Interviewer: The target is a DUF2277 domain-containing protein from Nocardia, possibly just one domain of it: MSSNITLLRGLEPAPTEQEIYAAALQYVRTVGGVSGLSSTTKAAVDKAVNAIAAATTQLLADLPDVRVAPATTEPPPPRDRAVAEAE

The starting antibody Fv, numbered sequentially along each chain, is: VH: EVQLVESGGGLIQPGGSLRLSCAASGLTVSRFSMSWVRQAPGKGLEWVSVLSSSGSAYYAGSVKGRFTISRDNSKNTLYLQMNSLRAEDTAVYYCARQMFSNEFDVWGQGTTVTVSS VL: DIQMTQSPSSLSASVGDRVTITCRASQSVSYKVNWYQQKPGKAPKLLIYAADILQSGVPSRFSGSGSGTDFTLTISSLQPEDFATYYCQQGYDSPDLTFGPGTKVDIK

A model of the two together, with the target as the first chain:
Amino acid sequence: MSSNITLLRGLEPAPTEQEIYAAALQYVRTVGGVSGLSSTTKAAVDKAVNAIAAATTQLLADLPDVRVAPATTEPPPPRDRAVAEAE
Amino acid sequence: EVQLVESGGGLIQPGGSLRLSCAASGLTVSRFSMSWVRQAPGKGLEWVSVLSSSGSAYYAGSVKGRFTISRDNSKNTLYLQMNSLRAEDTAVYYCARQMFSNEFDVWGQGTTVTVSS
Amino acid sequence: DIQMTQSPSSLSASVGDRVTITCRASQSVSYKVNWYQQKPGKAPKLLIYAADILQSGVPSRFSGSGSGTDFTLTISSLQPEDFATYYCQQGYDSPDLTFGPGTKVDIK
């Protein structure tokens, strides 16, 4: 199972709403410990995912354009994620 | 900076046709759900149509069969083809980006369509 | 379609007043109500989404609350620039999104 939490800044083509949503969903499921959705947790999960996806969309719009040809694709440096990948 | 600019409005007789355009900058129209929302003079807001990033199109009942939403990805532009226009279609037409809670977070300034004999 | 109503249809208030606008859905829309401000001759501006989340760049005097059928927009201390019409909108019944009829706020 591949990680949906990945570098989105500077992608060509630009990230889709589906890619942003998938990252937000993986984050919420991982942090919240929610593997299945009951009717009582569905609304809370949906709201959190949608809010994080919206904030991520705004973050990517607010960050400086990293498309600097031919110098670099400007991904964030690899981080130390000893426990971060859930796949 | 994200911007939406509508154009193509005008005065048209009932039964006529117009095509509205919405040119986007700072966002890619094919990556988001994009909507048309209209406002009749002195009235409230009414959702008209949405084109999802996957290309699925949906319409309000009042315009279904007469209006067609589309996009041209090479021009980063959303369109609304309006056929068989009626007096009740008279409004300012806004394009807007539709986000994950179905909120409209970015709006153009609108283009005016007047349908009058 | 889900009908949205707003109360009051109009109001007048003084600078510094706490202003409350209510919105009611004809059936439950969960948390999915959004609020917009529209000034004359301008496009609507998103204030609040998902009932209570403040849009980036919107002053903190604006807040939202509610769930199910009853929702409230509050302006904690009305400012002269808050003269506008305010609309609620349900985002639950996609694609058939509907707006309330609006509440006009006049400052006196």
């Amino acid at each position: 199972m591949s990680s949906n939490i990945t570098l989105l800044r500077g992608l060509e083509p630009a990230p889709t709403e589906q890619e942003i949503y998938a990252a937000a969903l993986q984050y919420v499921r991982t942090v919240g410990g929610v593997s299945g959705l009951s009717s009582t947790t569905k609304a809370a999960v949906d709201k959190a995912v949608n809010a994080i996806a919206a904030a991520t969309t705004q973050l990517l719009a607010d960050l400086p354009d990293v498309r600097v040809a031919p110098a670099t694709t400007e991904p964030p440096p690899p981080r130390d994620r000893a426990v971060a990948e859930a796949e | 900076e994200v911007q939406l600019v509508e154009s193509g409005g005008g005065l048209i007789q009932p039964g006529g046709s117009l095509r509205l355009s919405c040119a986007a900058s700072g966002l890619t129209v094919s990556r988001f759900s994009m909507s048309w929302v209209r406002q009749a003079p002195g009235k409230g807001l009414e959702w008209v149509s949405v084109l999802s990033s996957s290309g699925s199109a949906y319409y309000a009942g009042s315009v279904k069969g007469r209006f067609t939403i589309s996009r041209d990805n090479s021009k980063n532009t959303l369109y609304l083809q309006m056929n068989s226009l009626r007096a009740e279609d008279t409004a300012v037409y806004y394009c807007a980006r539709q986000m994950f809670s179905n909120e409209f977070d970015v709006w153009g300034q609108g283009t005016t369509v007047t349908v009058s004999s | 379609d889900i009908q949205m109503t707003q109360s009051p249809s109009s109001l007048s208030a003084s600078v510094g007043d706490r202003v409350t606008i209510t919105c009611r859905a004809s059936q439950s829309v969960s948390y999915k109500v959004n609020w917009y401000q529209q000034k004359p001759g301008k496009a609507p501006k998103l204030l609040i989404y998902a009932a209570d989340i403040l849009q980036s760049g919107v002053p903190s005097r604006f807040s939202g609350s509610g769930s199910g059928t009853d929702f409230t927009l509050t302006i904690s201390s009305l400012q002269p620039e808050d003269f506008a019409t305010y609309y609620c909108q349900q985002g639950y019944d996609s694609p058939d999104l509907t707006f309330g009829p609006g509440t006009k706020v006049d400052i006196k």

Where do they meet?

Designer: The heavy chain covers the target loop from Ala14 to Thr16 and the helix carrying Glu17, Gln18, Ile20 and Tyr21, and reaches another helical stretch from Asn50 to Thr57. The light chain gathers around target Asp46, Lys47 and Asn50. Every structure and outcome here is computed rather than measured. Each round is compared with the working design, which changes only when I say so.

Interviewer: Heavy Phe100 packs against target Glu17, Ile20, Tyr21, Asn50, Ala53 and Ala54, and its backbone hydrogen-bonds to Asn50. What does F100Y do?

Designer: It scores about level, so phenylalanine stays. Tyrosine gains a hydrogen bond to Thr57 but loses Ile20, perhaps an even trade.

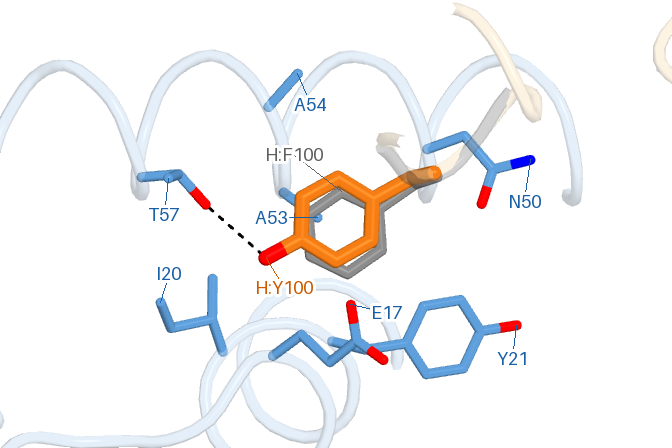
Heavy F100Y near target Ile20 and Thr57, with the old side chain gray, the new one orange and target residues blue. Throughout, dashed lines are the polar contacts of just the one model drawn; the text follows the consensus of the predictions, so the two can differ.

Interviewer: Light Asp52 forms a salt bridge with target Lys47. What about D52R?

Designer: That is expected to hurt badly, and no reliable pose emerges. Arginine presumably turns an attraction into repulsion between positive charges.

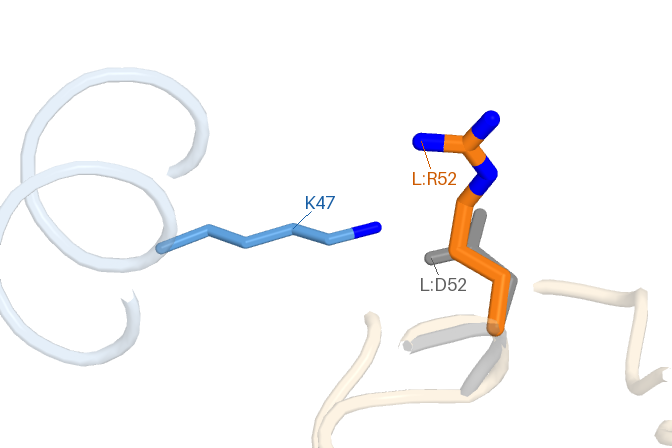
Light D52R beside target Lys47.

Interviewer: And heavy F100W, replacing the ring that spans target Ile20 to Ala54?

Designer: It is predicted to destabilize the complex severely, leaving the binder's placement uncertain. The double ring may be too large for the space between the helices.

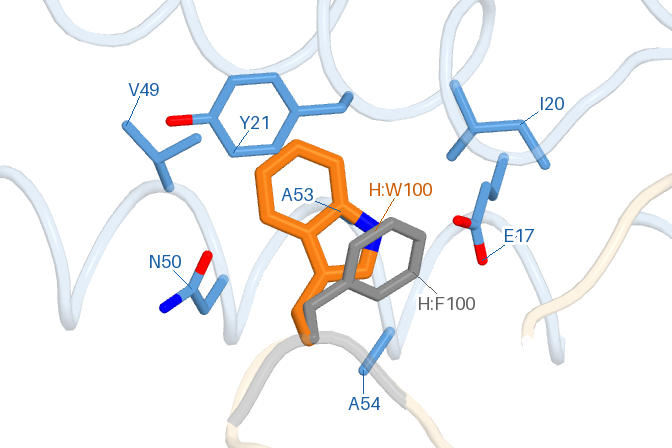
Heavy F100W among target Ile20, Tyr21, Asn50 and Ala54.

Interviewer: Heavy Arg31 packs on target Pro13 and Thr16 and hydrogen-bonds to the backbones of Ala14 and Glu17. Light Asp52 pairs with Lys47. How does heavy R31I/light D52Y fare?

Designer: It scores far below the working design, without a trustworthy pose. Isoleucine's side chain cannot hydrogen-bond and tyrosine lacks the charge, so either could be responsible.

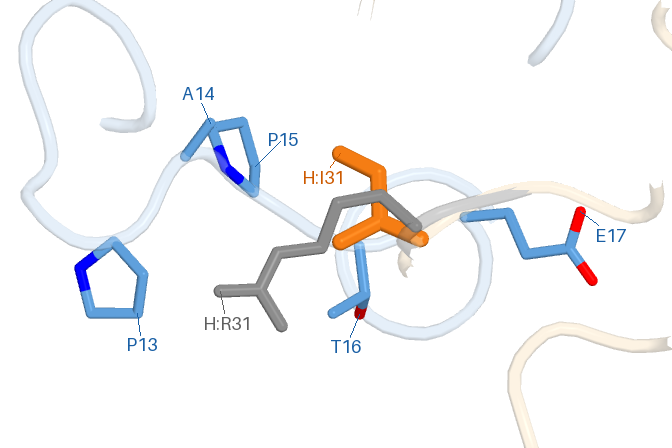
Heavy R31I along target Pro13 to Glu17.

Interviewer: Heavy Phe32 rests on target Glu17 and Thr57, and heavy Met99 on Ala54 and Thr57. What happens with F32R/M99Y?

Designer: The pair is computed to be highly unfavorable, and the pose is unresolved. A new charge and a rigid ring may disrupt packing around Thr57, though their effects cannot be separated.

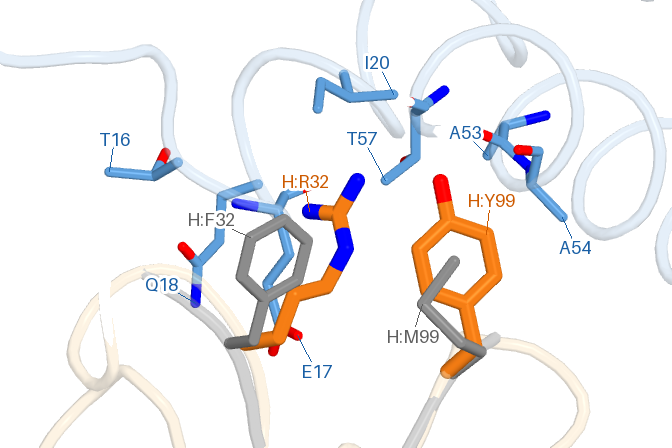
Heavy F32R/M99Y near target Glu17, Ala54 and Thr57.

Interviewer: Heavy Ser101 grazes target Asn50. Light Tyr31 packs on Asp46 and Lys47 and hydrogen-bonds to Asn50 and the Lys47 backbone. What of heavy S101R/light Y31F?

Designer: Together they are expected to hurt greatly, with no dependable pose. The missing hydroxyl could cost hydrogen bonds, or the long arginine could crowd the interface.

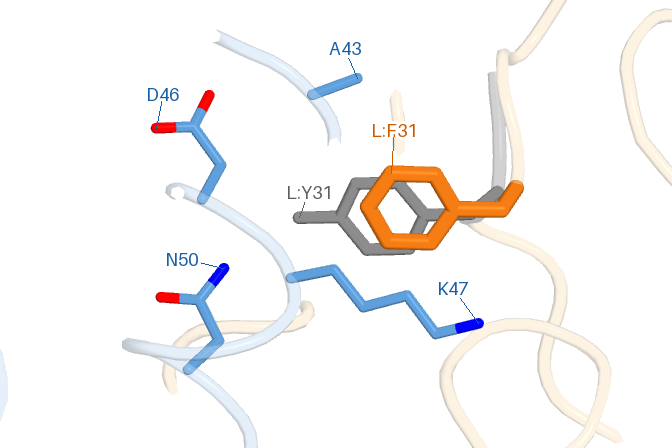
Light Y31F near target Asp46, Lys47 and Asn50.

Interviewer: Heavy R31T/F32M changes the arginine along the target loop and the ring against Glu17 and Thr57. What follows?

Designer: The prediction is a strongly destabilized complex with no clear arrangement. Threonine may lack arginine's reach, and methionine the ring's flat surface.

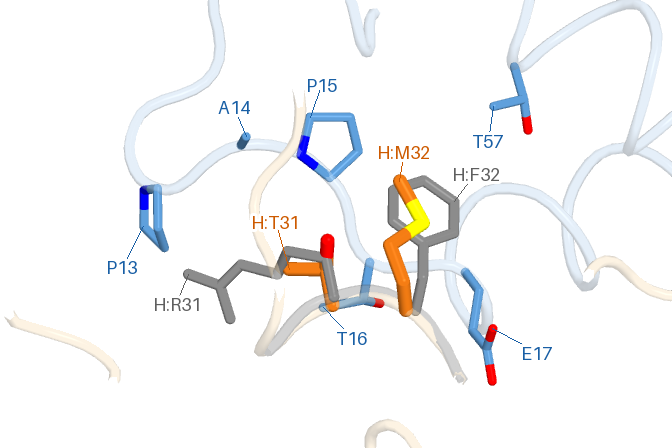
Heavy R31T/F32M near target Ala14, Glu17 and Thr57.

Interviewer: What about heavy F100N, where the ring meets target Ile20, Tyr21 and the alanines?

Designer: It scores far lower and finds no convincing pose. A small polar amide probably leaves that hydrophobic patch poorly covered.

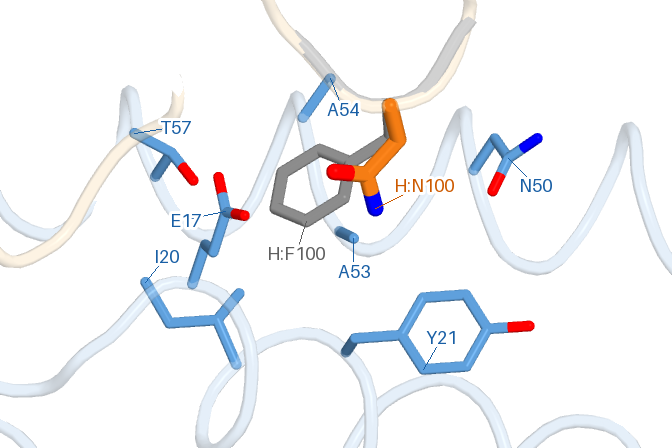
Heavy F100N among target Ile20, Tyr21, Ala53 and Ala54.

Interviewer: Heavy Ser52 makes no consistent contact with the target. What does S52D do?

Designer: It is computed to be favorable and joins the working design. Asp52 only brushes target Glu17, but heavy Ser53 gains a backbone hydrogen bond to that glutamate. Heavy Arg31 shifts its hydrogen bond from Ala14 to Pro15 and leaves Pro13, while heavy Phe32 loses Glu17. Since one acid beside another offers no attraction, I suspect an indirect effect on the binder's loop.

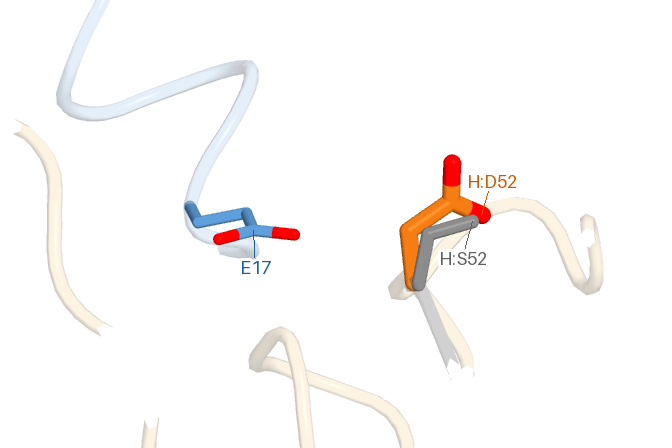
Heavy S52D beside target Glu17.

Interviewer: Heavy Asp52 now brushes Glu17, while light Ala50 packs on target Lys47 and hydrogen-bonds to it through its own backbone. How about heavy D52N/light A50Y?

Designer: That combination is expected to hurt substantially, and its pose is uncertain. Tyrosine may not fit where alanine does, although the asparagine could contribute.

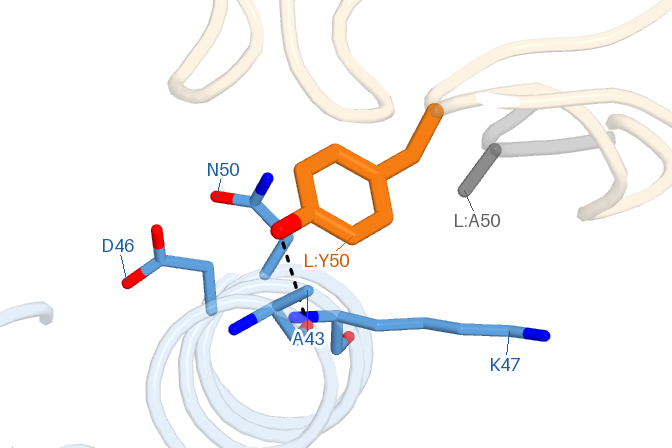
Light A50Y near target Asp46, Lys47 and Asn50.

Interviewer: Heavy Ser53 packs on target Glu17 and hydrogen-bonds to it and Gln18. Heavy Glu103 just reaches Ala54. What comes of S53T/E103D?

Designer: These swaps score far below the working design, with no reliable pose. Threonine's extra methyl might disturb the hydrogen bonds, or the shorter acid might alter its own loop.

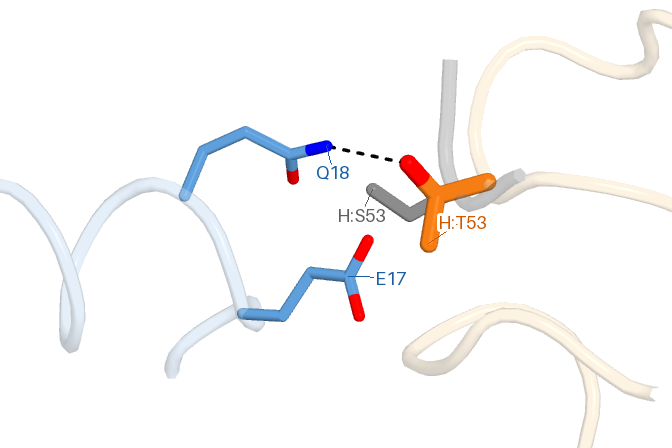
Heavy S53T beside target Glu17 and Gln18.

Interviewer: In the working design, light Lys32 has a salt bridge to target Asp46. What about K32Y?

Designer: It is predicted to destabilize the complex. Tyrosine hydrogen-bonds to Asn50 instead, heavy Ser53 loses its backbone bond to Glu17, and heavy Arg31 returns to Pro13 and the Ala14 backbone. The new bond apparently cannot make up for the charge pair.

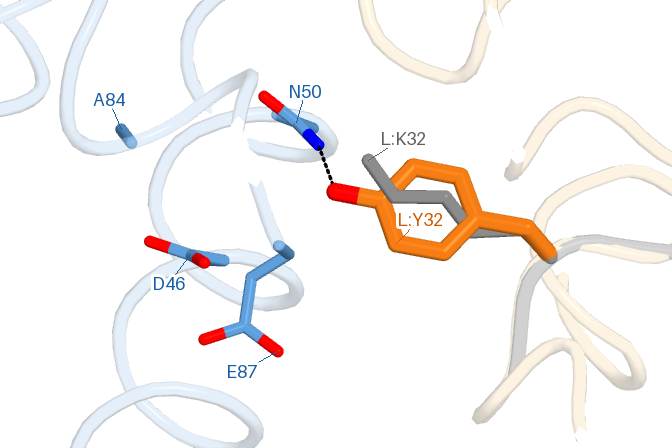
Light K32Y near target Asp46 and Asn50.

Interviewer: Heavy Met99 lies on target Ala54 and Thr57, and light Tyr31 now hydrogen-bonds to Asp46 as well as Asn50 and Lys47. And heavy M99L/light Y31E?

Designer: This is computed to be very unfavorable, with no settled pose. Glutamate removes the ring and may repel Asp46, while branched leucine may pack differently. Neither can be singled out.

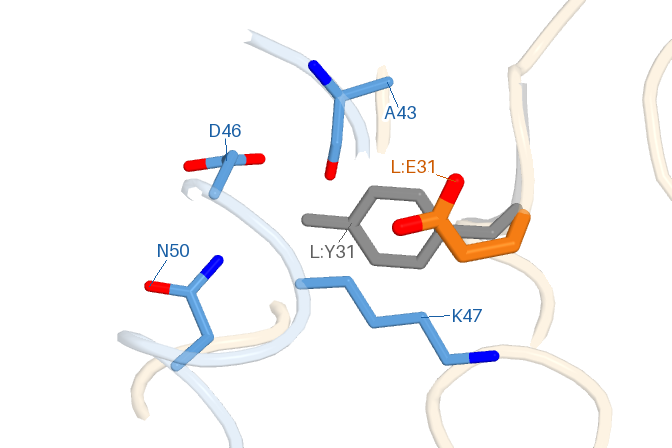
Light Y31E near target Asp46, Lys47 and Asn50.

Interviewer: How does light K32R fare, at the lysine paired with target Asp46?

Designer: It scores far lower despite keeping the charge. Arginine only skims Asp46 and Asn50, and heavy Ser53 again loses its backbone bond. The salt bridge seems to need lysine's geometry, though the contacts don't explain why arginine fares worse than tyrosine.

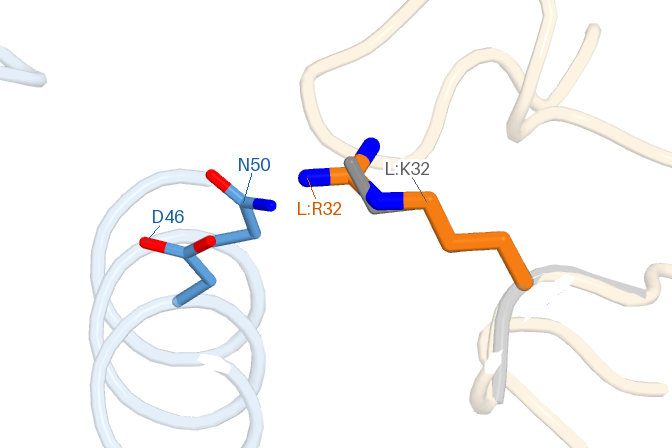
Light K32R near target Asp46 and Asn50.

Interviewer: Light Ala50 sits against target Lys47. What does A50W do?

Designer: It is expected to hurt a great deal, and no credible pose appears. This lone swap suggests little room for a ring, consistent with the earlier pair containing A50Y.

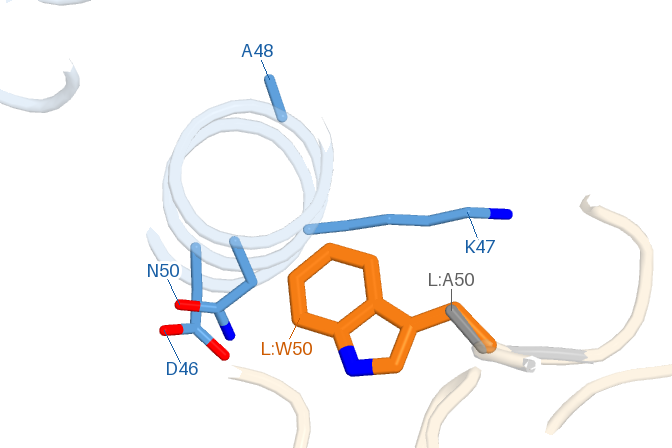
Light A50W near target Asp46, Lys47 and Asn50.

Interviewer: And light Y31N, at the tyrosine touching target Asp46, Lys47 and Asn50?

Designer: Asparagine is predicted to destabilize the complex sharply, leaving the pose in doubt. It can hydrogen-bond, but probably lacks tyrosine's reach and packing surface.

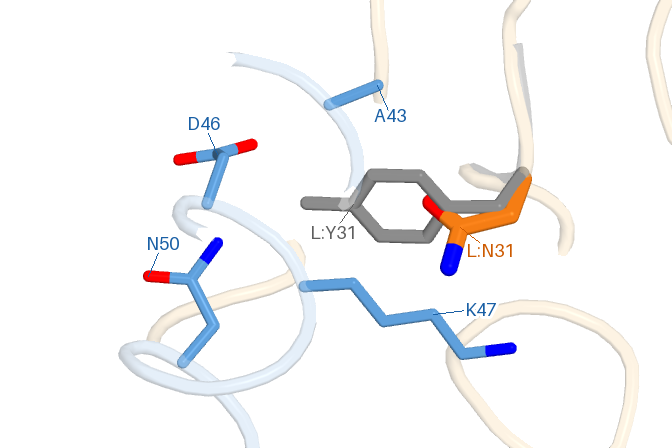
Light Y31N near target Asp46, Lys47 and Asn50.

Interviewer: Heavy Asp52 and Ser54 make only glancing contact with target Glu17 and Gln18, respectively. What about D52P/S54D?

Designer: The pair scores above the working design, and both swaps carry forward. The contacts remain glancing, so they don't explain the gain. Proline may stiffen the loop around heavy Ser53, but neither swap can take the credit alone.

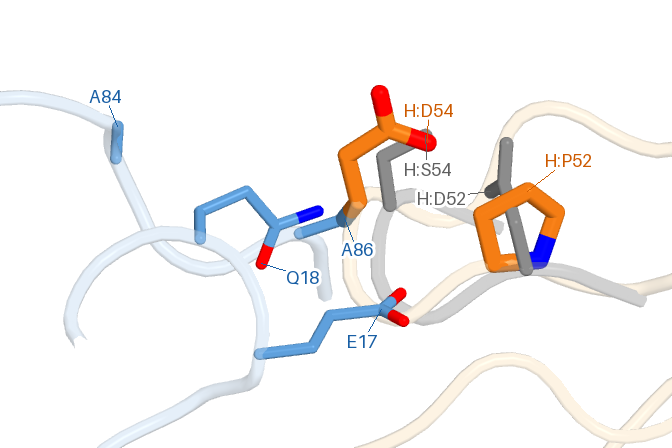
Heavy D52P/S54D near target Glu17 and Gln18.

Interviewer: Heavy Phe100 still packs from target Glu17 and Tyr21 across to Ala54. What happens with F100L?

Designer: Leucine is computed to be strongly unfavorable, with no dependable pose. Hydrophobicity alone seems insufficient. Taken with the other swaps here, the space appears to suit a single six-membered aromatic ring.

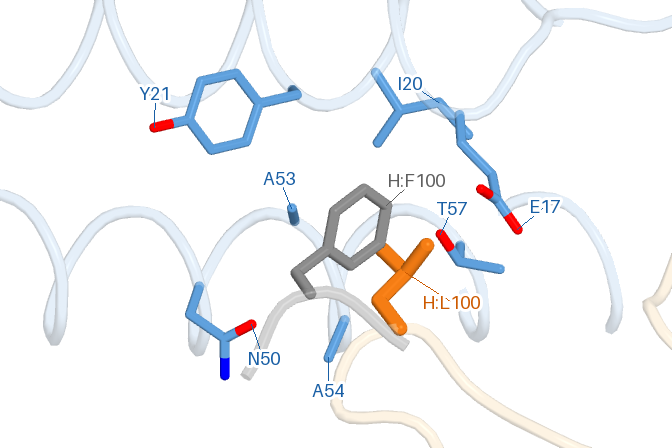
Heavy F100L among target Ile20, Tyr21, Asn50 and Ala54.

Interviewer: Which design comes out best overall?

Designer: The one carrying heavy S52P/S54D relative to the start. It scores far above the starting design, although its predicted interface is only moderately confident. Its sequence is: VH: EVQLVESGGGLIQPGGSLRLSCAASGLTVSRFSMSWVRQAPGKGLEWVSVLPSDGSAYYAGSVKGRFTISRDNSKNTLYLQMNSLRAEDTAVYYCARQMFSNEFDVWGQGTTVTVSS VL: DIQMTQSPSSLSASVGDRVTITCRASQSVSYKVNWYQQKPGKAPKLLIYAADILQSGVPSRFSGSGSGTDFTLTISSLQPEDFATYYCQQGYDSPDLTFGPGTKVDIK

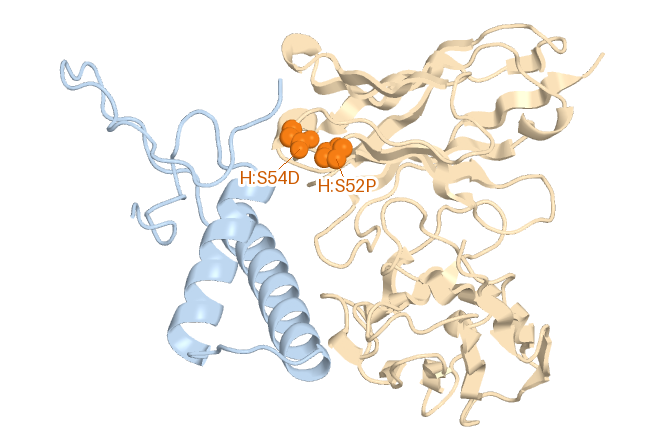
The whole final complex, with the target pale blue, the binder pale orange and side chains that differ from the start as orange spheres.

Interviewer: So what does this target want from a binder?

Designer: The predictions favor phenylalanine or tyrosine at heavy 100, between the target helices. On the light chain they favor Tyr31 hydrogen-bonding around target Asn50, Lys32 paired with Asp46, and a small Ala50 and acidic Asp52 against Lys47.

Heavy Ser33 and Ser53 supply hydrogen bonds to target Glu17, heavy Arg31 follows the target loop, and heavy Phe32 and Met99 pack around Thr57. Support for keeping these is less direct, since Ser33 is never swapped and the others change only in pairs. The predicted gains come at the edge of the interface, in the loop flanking heavy Ser53, where Pro52 with Asp54 does best.

The predictions argue against tryptophan, leucine or asparagine at heavy 100, bulk at light 50, a positive charge at light 52 and a short side chain at light 31. Even arginine in place of light Lys32 is disfavored, so matching a target charge appears to require the right shape too.